# Reshaping an antibody interface on an FDX-ACB domain

A tryptophan on a β-strand stands out in this site, surrounded by a mixture of acidic, basic and hydrophobic side chains. The target is the FDX-ACB domain of mitochondrial phenylalanine–tRNA ligase from Dictyostelium discoideum, and the binder is an antibody Fv. Every binding label here comes from a computed assessment of a predicted structure, and nothing is measured.

Target sequence: SKYPSCFKDVSFWLEDEENFHENKFYEFVRESCGDLVERVDLVDNFTNKKLNKTSHCYRIYYRSMDRNLTNEEIDILQFNLREKLENHLSVKLR

Starting Fv: VH: EVQLVESGGVLVKPGGSLKLSCAASGFTFSDYAMSWVRQTPEKRLEWVATILPSGRATYYTDDVKGRFTVSRDNARNNLFLQMSHLRSEDTGIYYCSRENDDDALEFWGRGTTLTVSS VL: DIQMTQSPTSLSVSVGETVTITCRISENLNTEVAWYQQKEGKSPQLLVYATDNLADGVPSRFSGSGSGTQYSLKINSLQSEDFGNYYCQHAYEFRFTFGGGTKVEIK

Numbering runs sequentially along each chain. Antibody residues carry VH or VL, and unprefixed residues belong to the target. Each trial is compared with the parent, the best design so far.

In the starting model, VH Asp101 rests against Trp13 and hydrogen-bonds to it through the backbone. CDR-H2 lies along Val43, Asp44 and Phe46, while VL Phe94 covers Asp9, Val10, Ser11 and Cys57.

## CDR-H2 and its surroundings

Trial 1, VH p.Tyr32Phe/p.Pro53Leu/p.Arg56His, gives a much poorer predicted binder. In the parent, VH Pro53 lies against Phe46 and VH Arg56 against Val43, while VH Tyr32 only grazes Asn48 and Lys50. The variant cannot be placed reliably on the target, so its contacts are unknown.

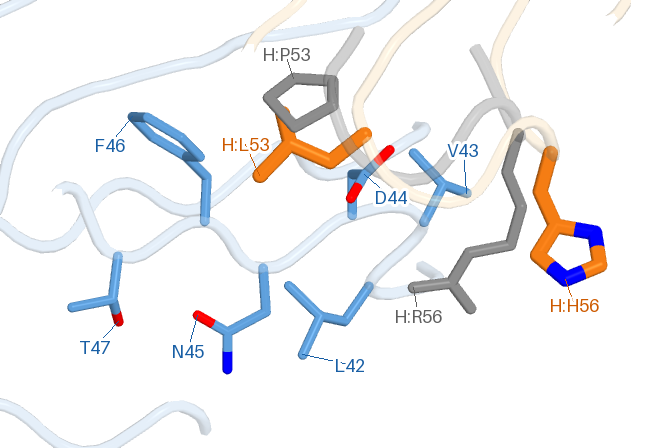
VH p.Pro53Leu/p.Arg56His beside Val43, Asp44 and Phe46, with old side chains gray, new ones orange and target residues blue. The close-ups each come from a single predicted structure, whose polar contacts are dashed; some don't hold up in repeat predictions, and the text doesn't count them.

For trial 2, VH p.Tyr32Phe/p.Pro53Ile with VL p.Tyr92Ala, the predicted effect is strongly negative. A branched side chain replaces the proline on Phe46, and VL Tyr92 loses the ring that brushes Phe79 and Arg82. No dependable complex emerges to show which change matters.

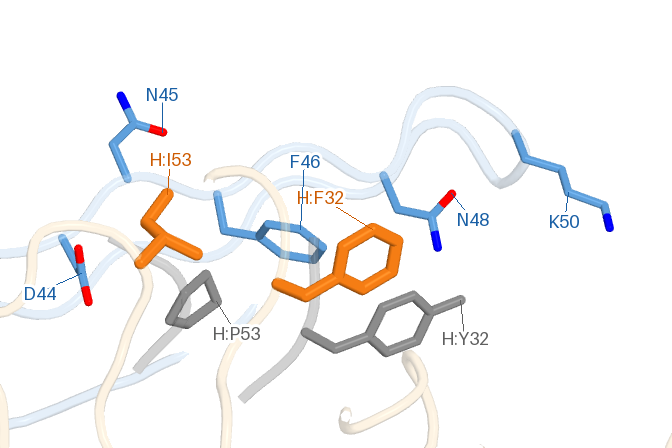
VH p.Tyr32Phe/p.Pro53Ile near Phe46, Asn48 and Lys50.

Trial 3 combines VH p.Tyr32Leu/p.Tyr59Phe with VL p.Tyr92Trp and is predicted to be very damaging. VH Tyr59 hydrogen-bonds to Asp9 in the parent, and phenylalanine has no hydroxyl to offer. That may contribute, but two rim tyrosines change as well, and the binding position becomes uncertain.

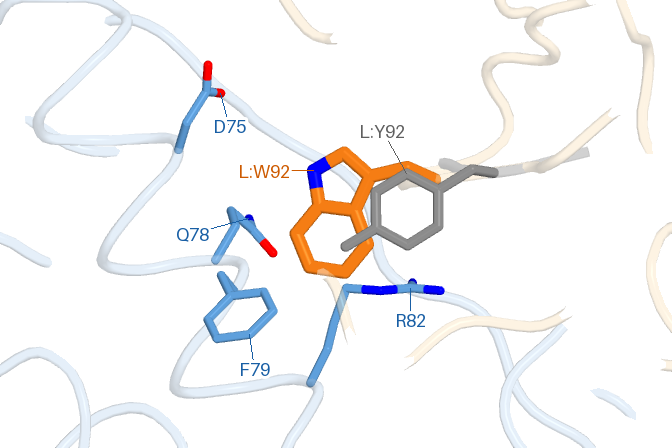
VL p.Tyr92Trp near Phe79 and Arg82.

VH p.Leu52His/p.Pro53Met/p.Arg56Met, in trial 4, makes a far poorer predicted binder. Histidine puts a polar ring where VH Leu52 fits against Asp44 and Cys57, and flexible methionines replace the side chains on Phe46 and Val43. The model finds no convincing placement for this remodelled loop.

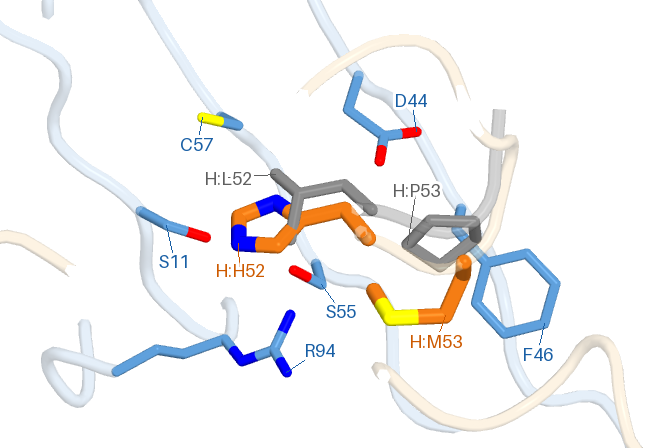
VH p.Leu52His/p.Pro53Met with Asp44, Phe46 and Cys57.

Trial 5, VH p.Tyr32Ser/p.Ser54Lys, is predicted to be tolerated, with no clear gain. VH Lys54 keeps the backbone hydrogen bond to Asp44 and trades the serine's other bond for packing there and a hydrogen bond to Asn45. VH Ser32 makes no lasting contact, and VH Asp101 leaves Leu51. A backbone bond can survive a change of side chain, which may explain the tolerance. The parent stays.

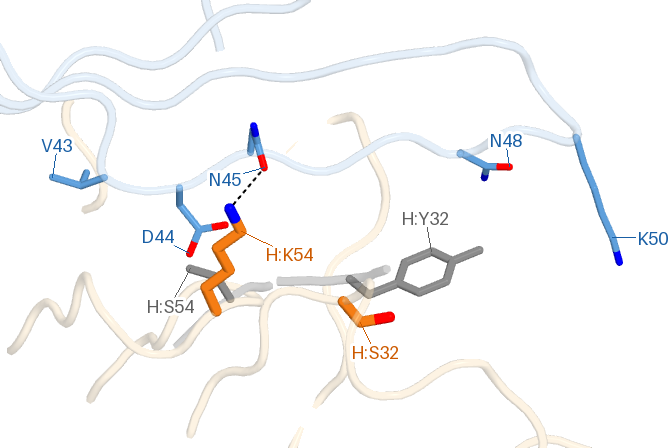
VH p.Tyr32Ser/p.Ser54Lys near Asp44, Asn45 and Asn48.

## CDR-H3, CDR-L3 and neighboring contacts

In trial 6, VH p.Leu52Arg/p.Asp101Met with VL p.Phe94Ala has a negative predicted effect. Methionine cannot reproduce the salt bridge from VH Asp101 to Lys53, alanine removes the ring covering Asp9 to Ser11, and arginine adds charge beside Asp44 and Cys57. Without a trustworthy complex, these effects cannot be separated.

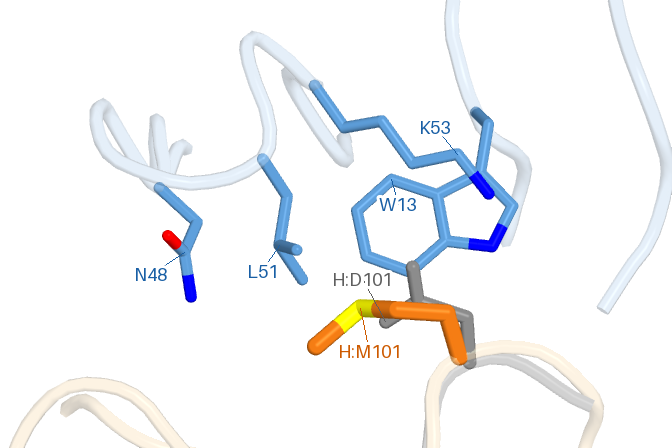
VH p.Asp101Met with Trp13, Leu51 and Lys53.

Trial 7 pairs VH p.Ala57Lys with VL p.Tyr92Lys, and the result is a much poorer predicted binder. VH Ala57 sits at the fringe of Asp9, Val43 and Arg59, and VL Tyr92 is close to Arg82. Each lysine could meet repulsion from an arginine, although the variant's placement is too uncertain to confirm this.

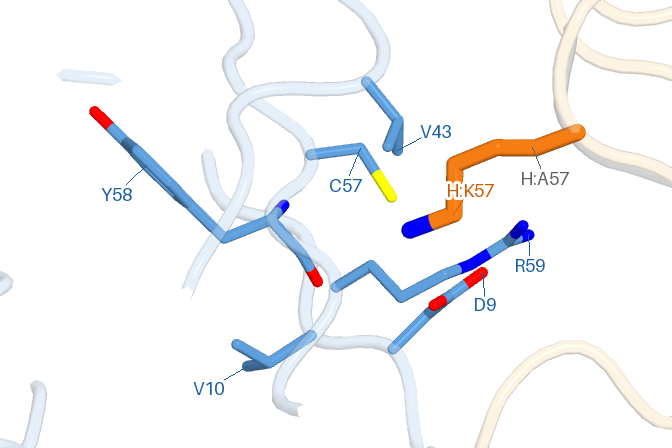
VH p.Ala57Lys, laid onto the parent's pose, near Asp9, Val43 and Arg59.

VH p.Pro53Met with VL p.Glu93Trp, trial 8, is predicted to be severely damaging. VL Glu93 lies against Arg82 but also near the like-charged Asp75. Tryptophan would remove that repulsion, at the price of adding bulk and losing an acid beside the arginine. With the proline on Phe46 also replaced, no reliable binding arrangement appears.

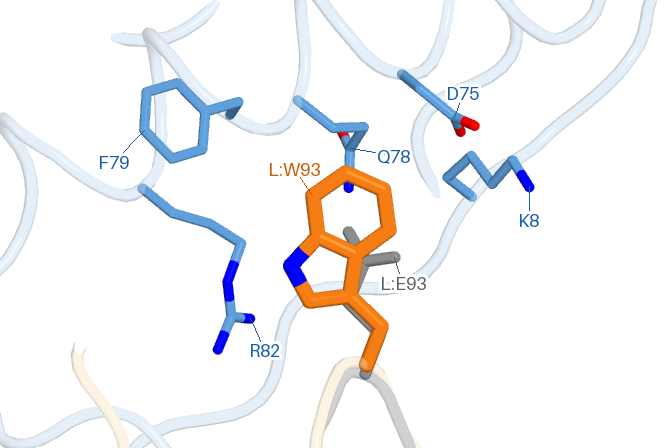
VL p.Glu93Trp among Asp75, Phe79 and Arg82.

Trial 9, VH p.Pro53Gly with VL p.Tyr92Leu/p.Phe94Asn, yields a poorer predicted binder. Glycine leaves no side chain for Phe46, and asparagine is smaller and more polar than the ring over Val10 and Cys57. Lost packing is a plausible cause, but the modelled complex is unreliable.

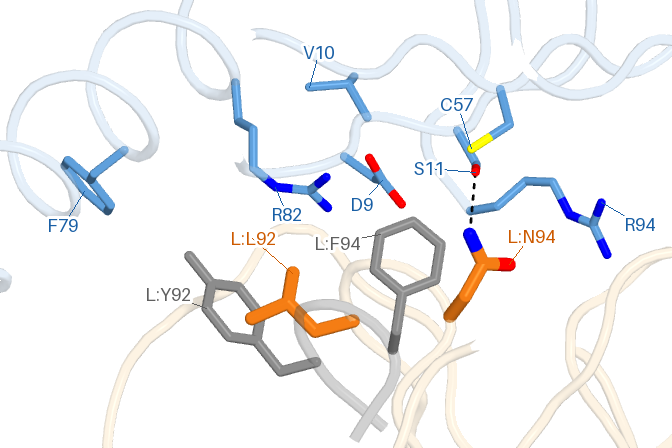
VL p.Tyr92Leu/p.Phe94Asn near Val10, Ser11, Cys57 and Arg82.

The predicted effect of trial 10, VH p.Arg56Gly/p.Asp101Gln with VL p.Tyr92Phe, is about neutral. VH Gln101 gives up the Lys53 salt bridge but keeps the backbone bond to Trp13 and the packing on Trp13 and Leu51. VH Gly56 merely skims Val43 and Asp44, and VL Phe92 stays at the edge of Arg82. The salt bridge therefore seems dispensable in this combination. The parent is retained.

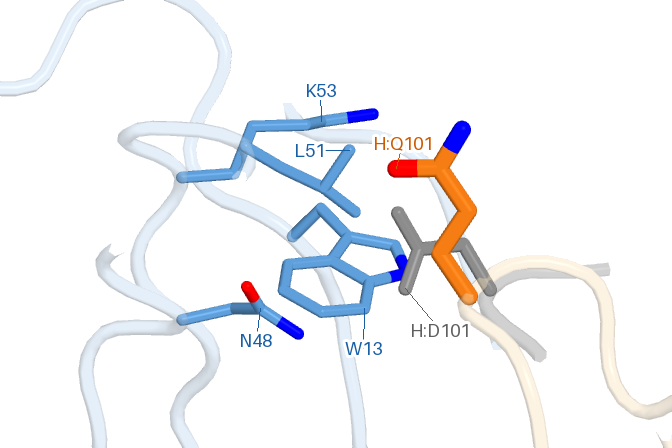
VH p.Asp101Gln beside Trp13, Leu51 and Lys53.

Trial 11, VH p.Ser54Thr/p.Arg56Gly with VL p.Glu93Tyr, has a strongly negative predicted effect. The variant has no credible placement. Because the same glycine is accepted in trial 10, suspicion falls on the added branch beside Asp44, the aromatic ring replacing the acid at Arg82, or the combination.

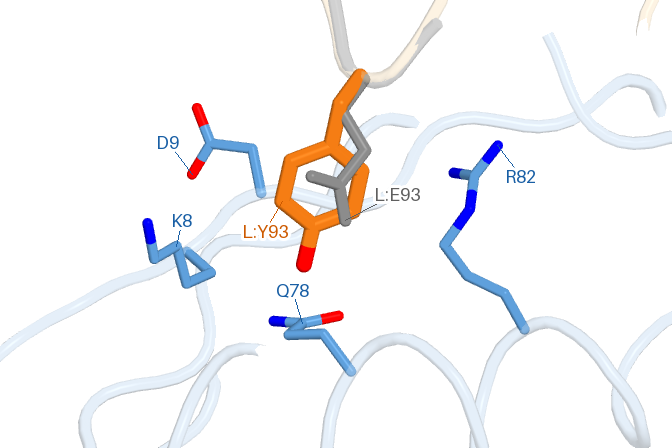
VL p.Glu93Tyr near Lys8, Asp9 and Arg82.

## Around Asp44, Phe46 and Arg94

Trial 12, VH p.Asp31Glu/p.Leu52Glu, is predicted to be tolerated, leaving binding about the same. The longer VH Glu31 turns a glancing contact into packing on Asn48 and Lys49, with a hydrogen bond to the Lys49 backbone. VH Glu52 exchanges the leucine's packing for a salt bridge to Arg94, which VH Asp103 now also touches. However, the glutamate sits near the negative Asp44, so gains and costs may cancel. Neither mutation is kept.

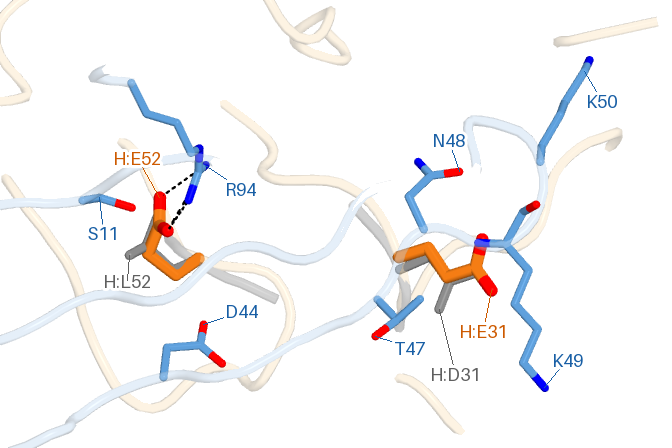
VH p.Asp31Glu/p.Leu52Glu with Asp44, Asn48, Lys49 and Arg94.

Trial 13, VH p.Pro53Tyr/p.Arg56Met with VL p.Tyr92Asn, gives a much better predicted binder. Where proline touches only Phe46, VH Tyr53 packs against both Phe46 and Asp44, makes a backbone hydrogen bond to Asp44 and hydrogen-bonds to Arg94. VH Met56 preserves the Val43 contact without a charge, and VL Asn92 only brushes Arg82.

The Fv also shifts. VH Asp31 settles on Phe46, VH Asp101 leaves Leu51, and VL Phe94 moves off Asp9 and Val10 to reach Arg94. Tyrosine's ring and hydroxyl appear well suited to this mixed aromatic and charged patch, but no variant isolates its contribution. All three mutations enter the new parent.

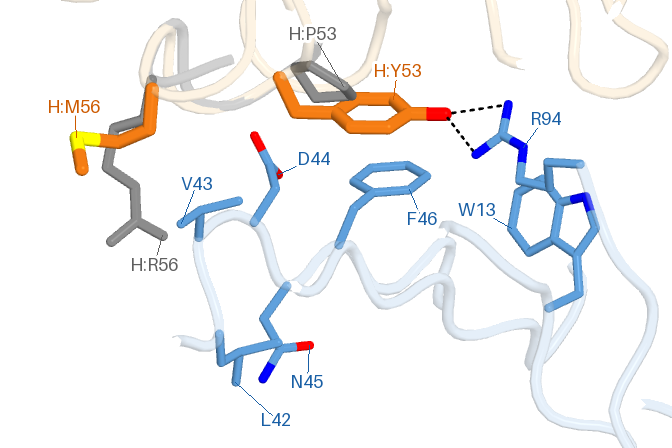
VH p.Pro53Tyr/p.Arg56Met with Val43, Asp44, Phe46 and Arg94.

In trial 14, VH p.Tyr53Glu/p.Thr58Asn with VL p.Phe94Ser is predicted to be very damaging. VH Glu53 still touches Phe46 and forms a salt bridge with Arg94, but loses Asp44. VL Ser94 replaces packing on Ser11 and Arg94 with hydrogen bonds to Arg82 and the Arg94 backbone. VH position 58 remains out of contact.

As the Fv moves, VH Leu52 leaves Asp44 and Cys57 for Arg94, VH Met56 reaches Asp44, and VH Asp31 loses Phe46. The new polar bonds apparently cannot compensate for removing both aromatic rings.

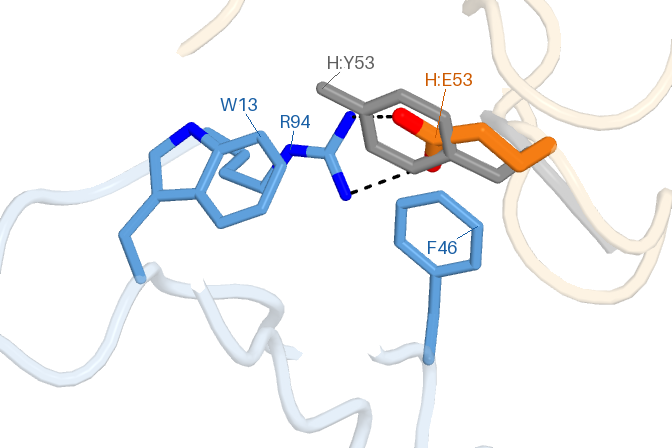
VH p.Tyr53Glu near Trp13, Phe46 and Arg94, with the parent laid onto the variant's pose.

Trial 15, VH p.Tyr53Val/p.Tyr59Lys with VL p.Phe94Trp, produces a far poorer predicted binder. Valine cannot hydrogen-bond to Arg94 as the tyrosine does, lysine replaces the ring on Asp9, and tryptophan needs more room over Ser11. The complex is too uncertain to single out a cause.

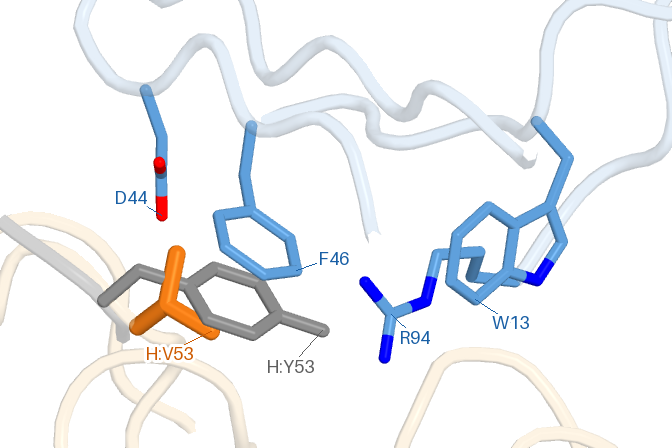
VH p.Tyr53Val with Asp44, Phe46 and Arg94.

## The loop margins

For trial 16, VH p.Thr58Lys/p.Glu99Ile/p.Asp102Glu, the predicted effect is positive. None of these positions holds a steady target contact before or after. That includes VH Asp102, whose starting salt bridge to Lys92 is already absent in this parent. Contacts do not explain the gain, though loop shape or overall charge might. All three mutations are carried forward.

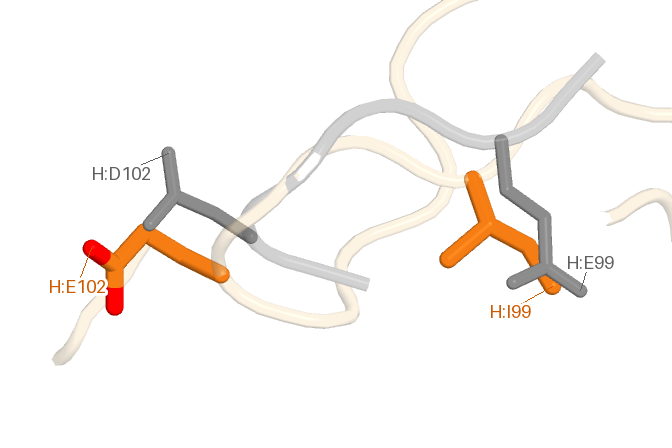
VH p.Glu99Ile/p.Asp102Glu, with no target residue close enough to be drawn.

Trial 17, VH p.Leu52Pro with VL p.Thr31Val, is predicted to be advantageous. VH Pro52 gives up the leucine's packing on Asp44 and Cys57 and only grazes Asp44, while VL position 31 stays clear of the target. VH Met56 gains a backbone hydrogen bond to Arg59, but VH Tyr59 loses its bond to Asp9 and framework VH Lys65 approaches the like-charged Lys8. Proline may hold CDR-H2 in a useful shape, although these mixed changes do not settle the reason. Both mutations are kept.

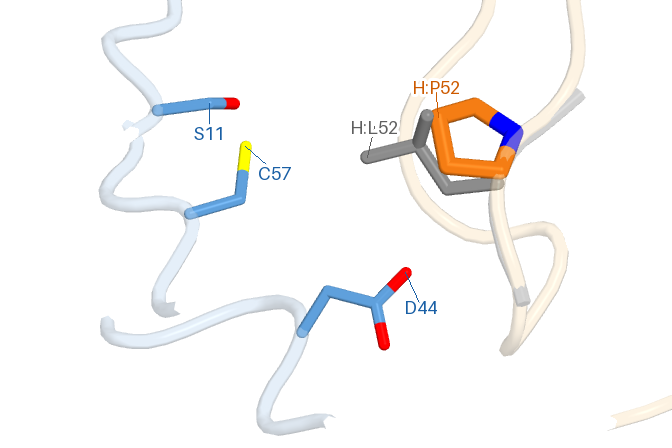
VH p.Leu52Pro near Ser11, Asp44 and Cys57.

## The whole interface

The best design carries VH p.Leu52Pro/p.Pro53Tyr/p.Arg56Met/p.Thr58Lys/p.Glu99Ile/p.Asp102Glu and VL p.Thr31Val/p.Tyr92Asn. It is a far better predicted binder than the starting Fv, and its interface is modelled with confidence.

Final Fv: VH: EVQLVESGGVLVKPGGSLKLSCAASGFTFSDYAMSWVRQTPEKRLEWVATIPYSGMAKYYTDDVKGRFTVSRDNARNNLFLQMSHLRSEDTGIYYCSRINDEDALEFWGRGTTLTVSS VL: DIQMTQSPTSLSVSVGETVTITCRISENLNVEVAWYQQKEGKSPQLLVYATDNLADGVPSRFSGSGSGTQYSLKINSLQSEDFGNYYCQHANEFRFTFGGGTKVEIK

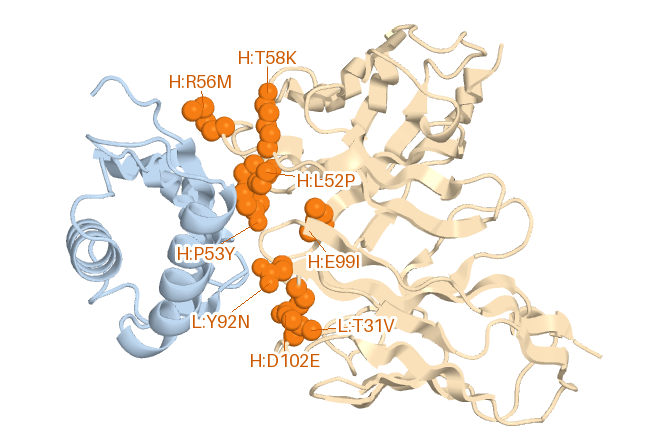
The final complex, with the target pale blue, the Fv pale orange and side chains that differ from the start as orange spheres.

In CDR-H2, the predictions favor an aromatic side chain with a polar tip at VH 53, spanning Asp44, Phe46 and Arg94. Beside it, VH Ser54 hydrogen-bonds to Asp44, and hydrophobic VH Met56 covers Val43. VH Asp31 adds packing on Phe46. In CDR-H3, VH 101 suits a polar residue, aspartate or glutamine, that keeps the packing and backbone bond at Trp13. The final aspartate also hydrogen-bonds to Asn48.

The target's arginines are met by acids and hydrogen-bonding groups. VH Asp103 forms a salt bridge with Arg94, and VL Asn92 hydrogen-bonds to Arg82. VL Glu93 pairs with Arg82, packs on Val10 and Ser11, and hydrogen-bonds to Ser11 and the Arg94 backbone. VL Phe94 supplies a ring over Ser11 and Arg94.

The predictions argue against aliphatic replacements at VH 53, aromatics at VL 93, any tested replacement of VL Phe94, and paired lysines near Arg59 and Arg82. Each warning comes from combined mutations and remains tentative. Overall, the models favor keeping aromatic packing and backbone hydrogen bonds, with charged groups added around them.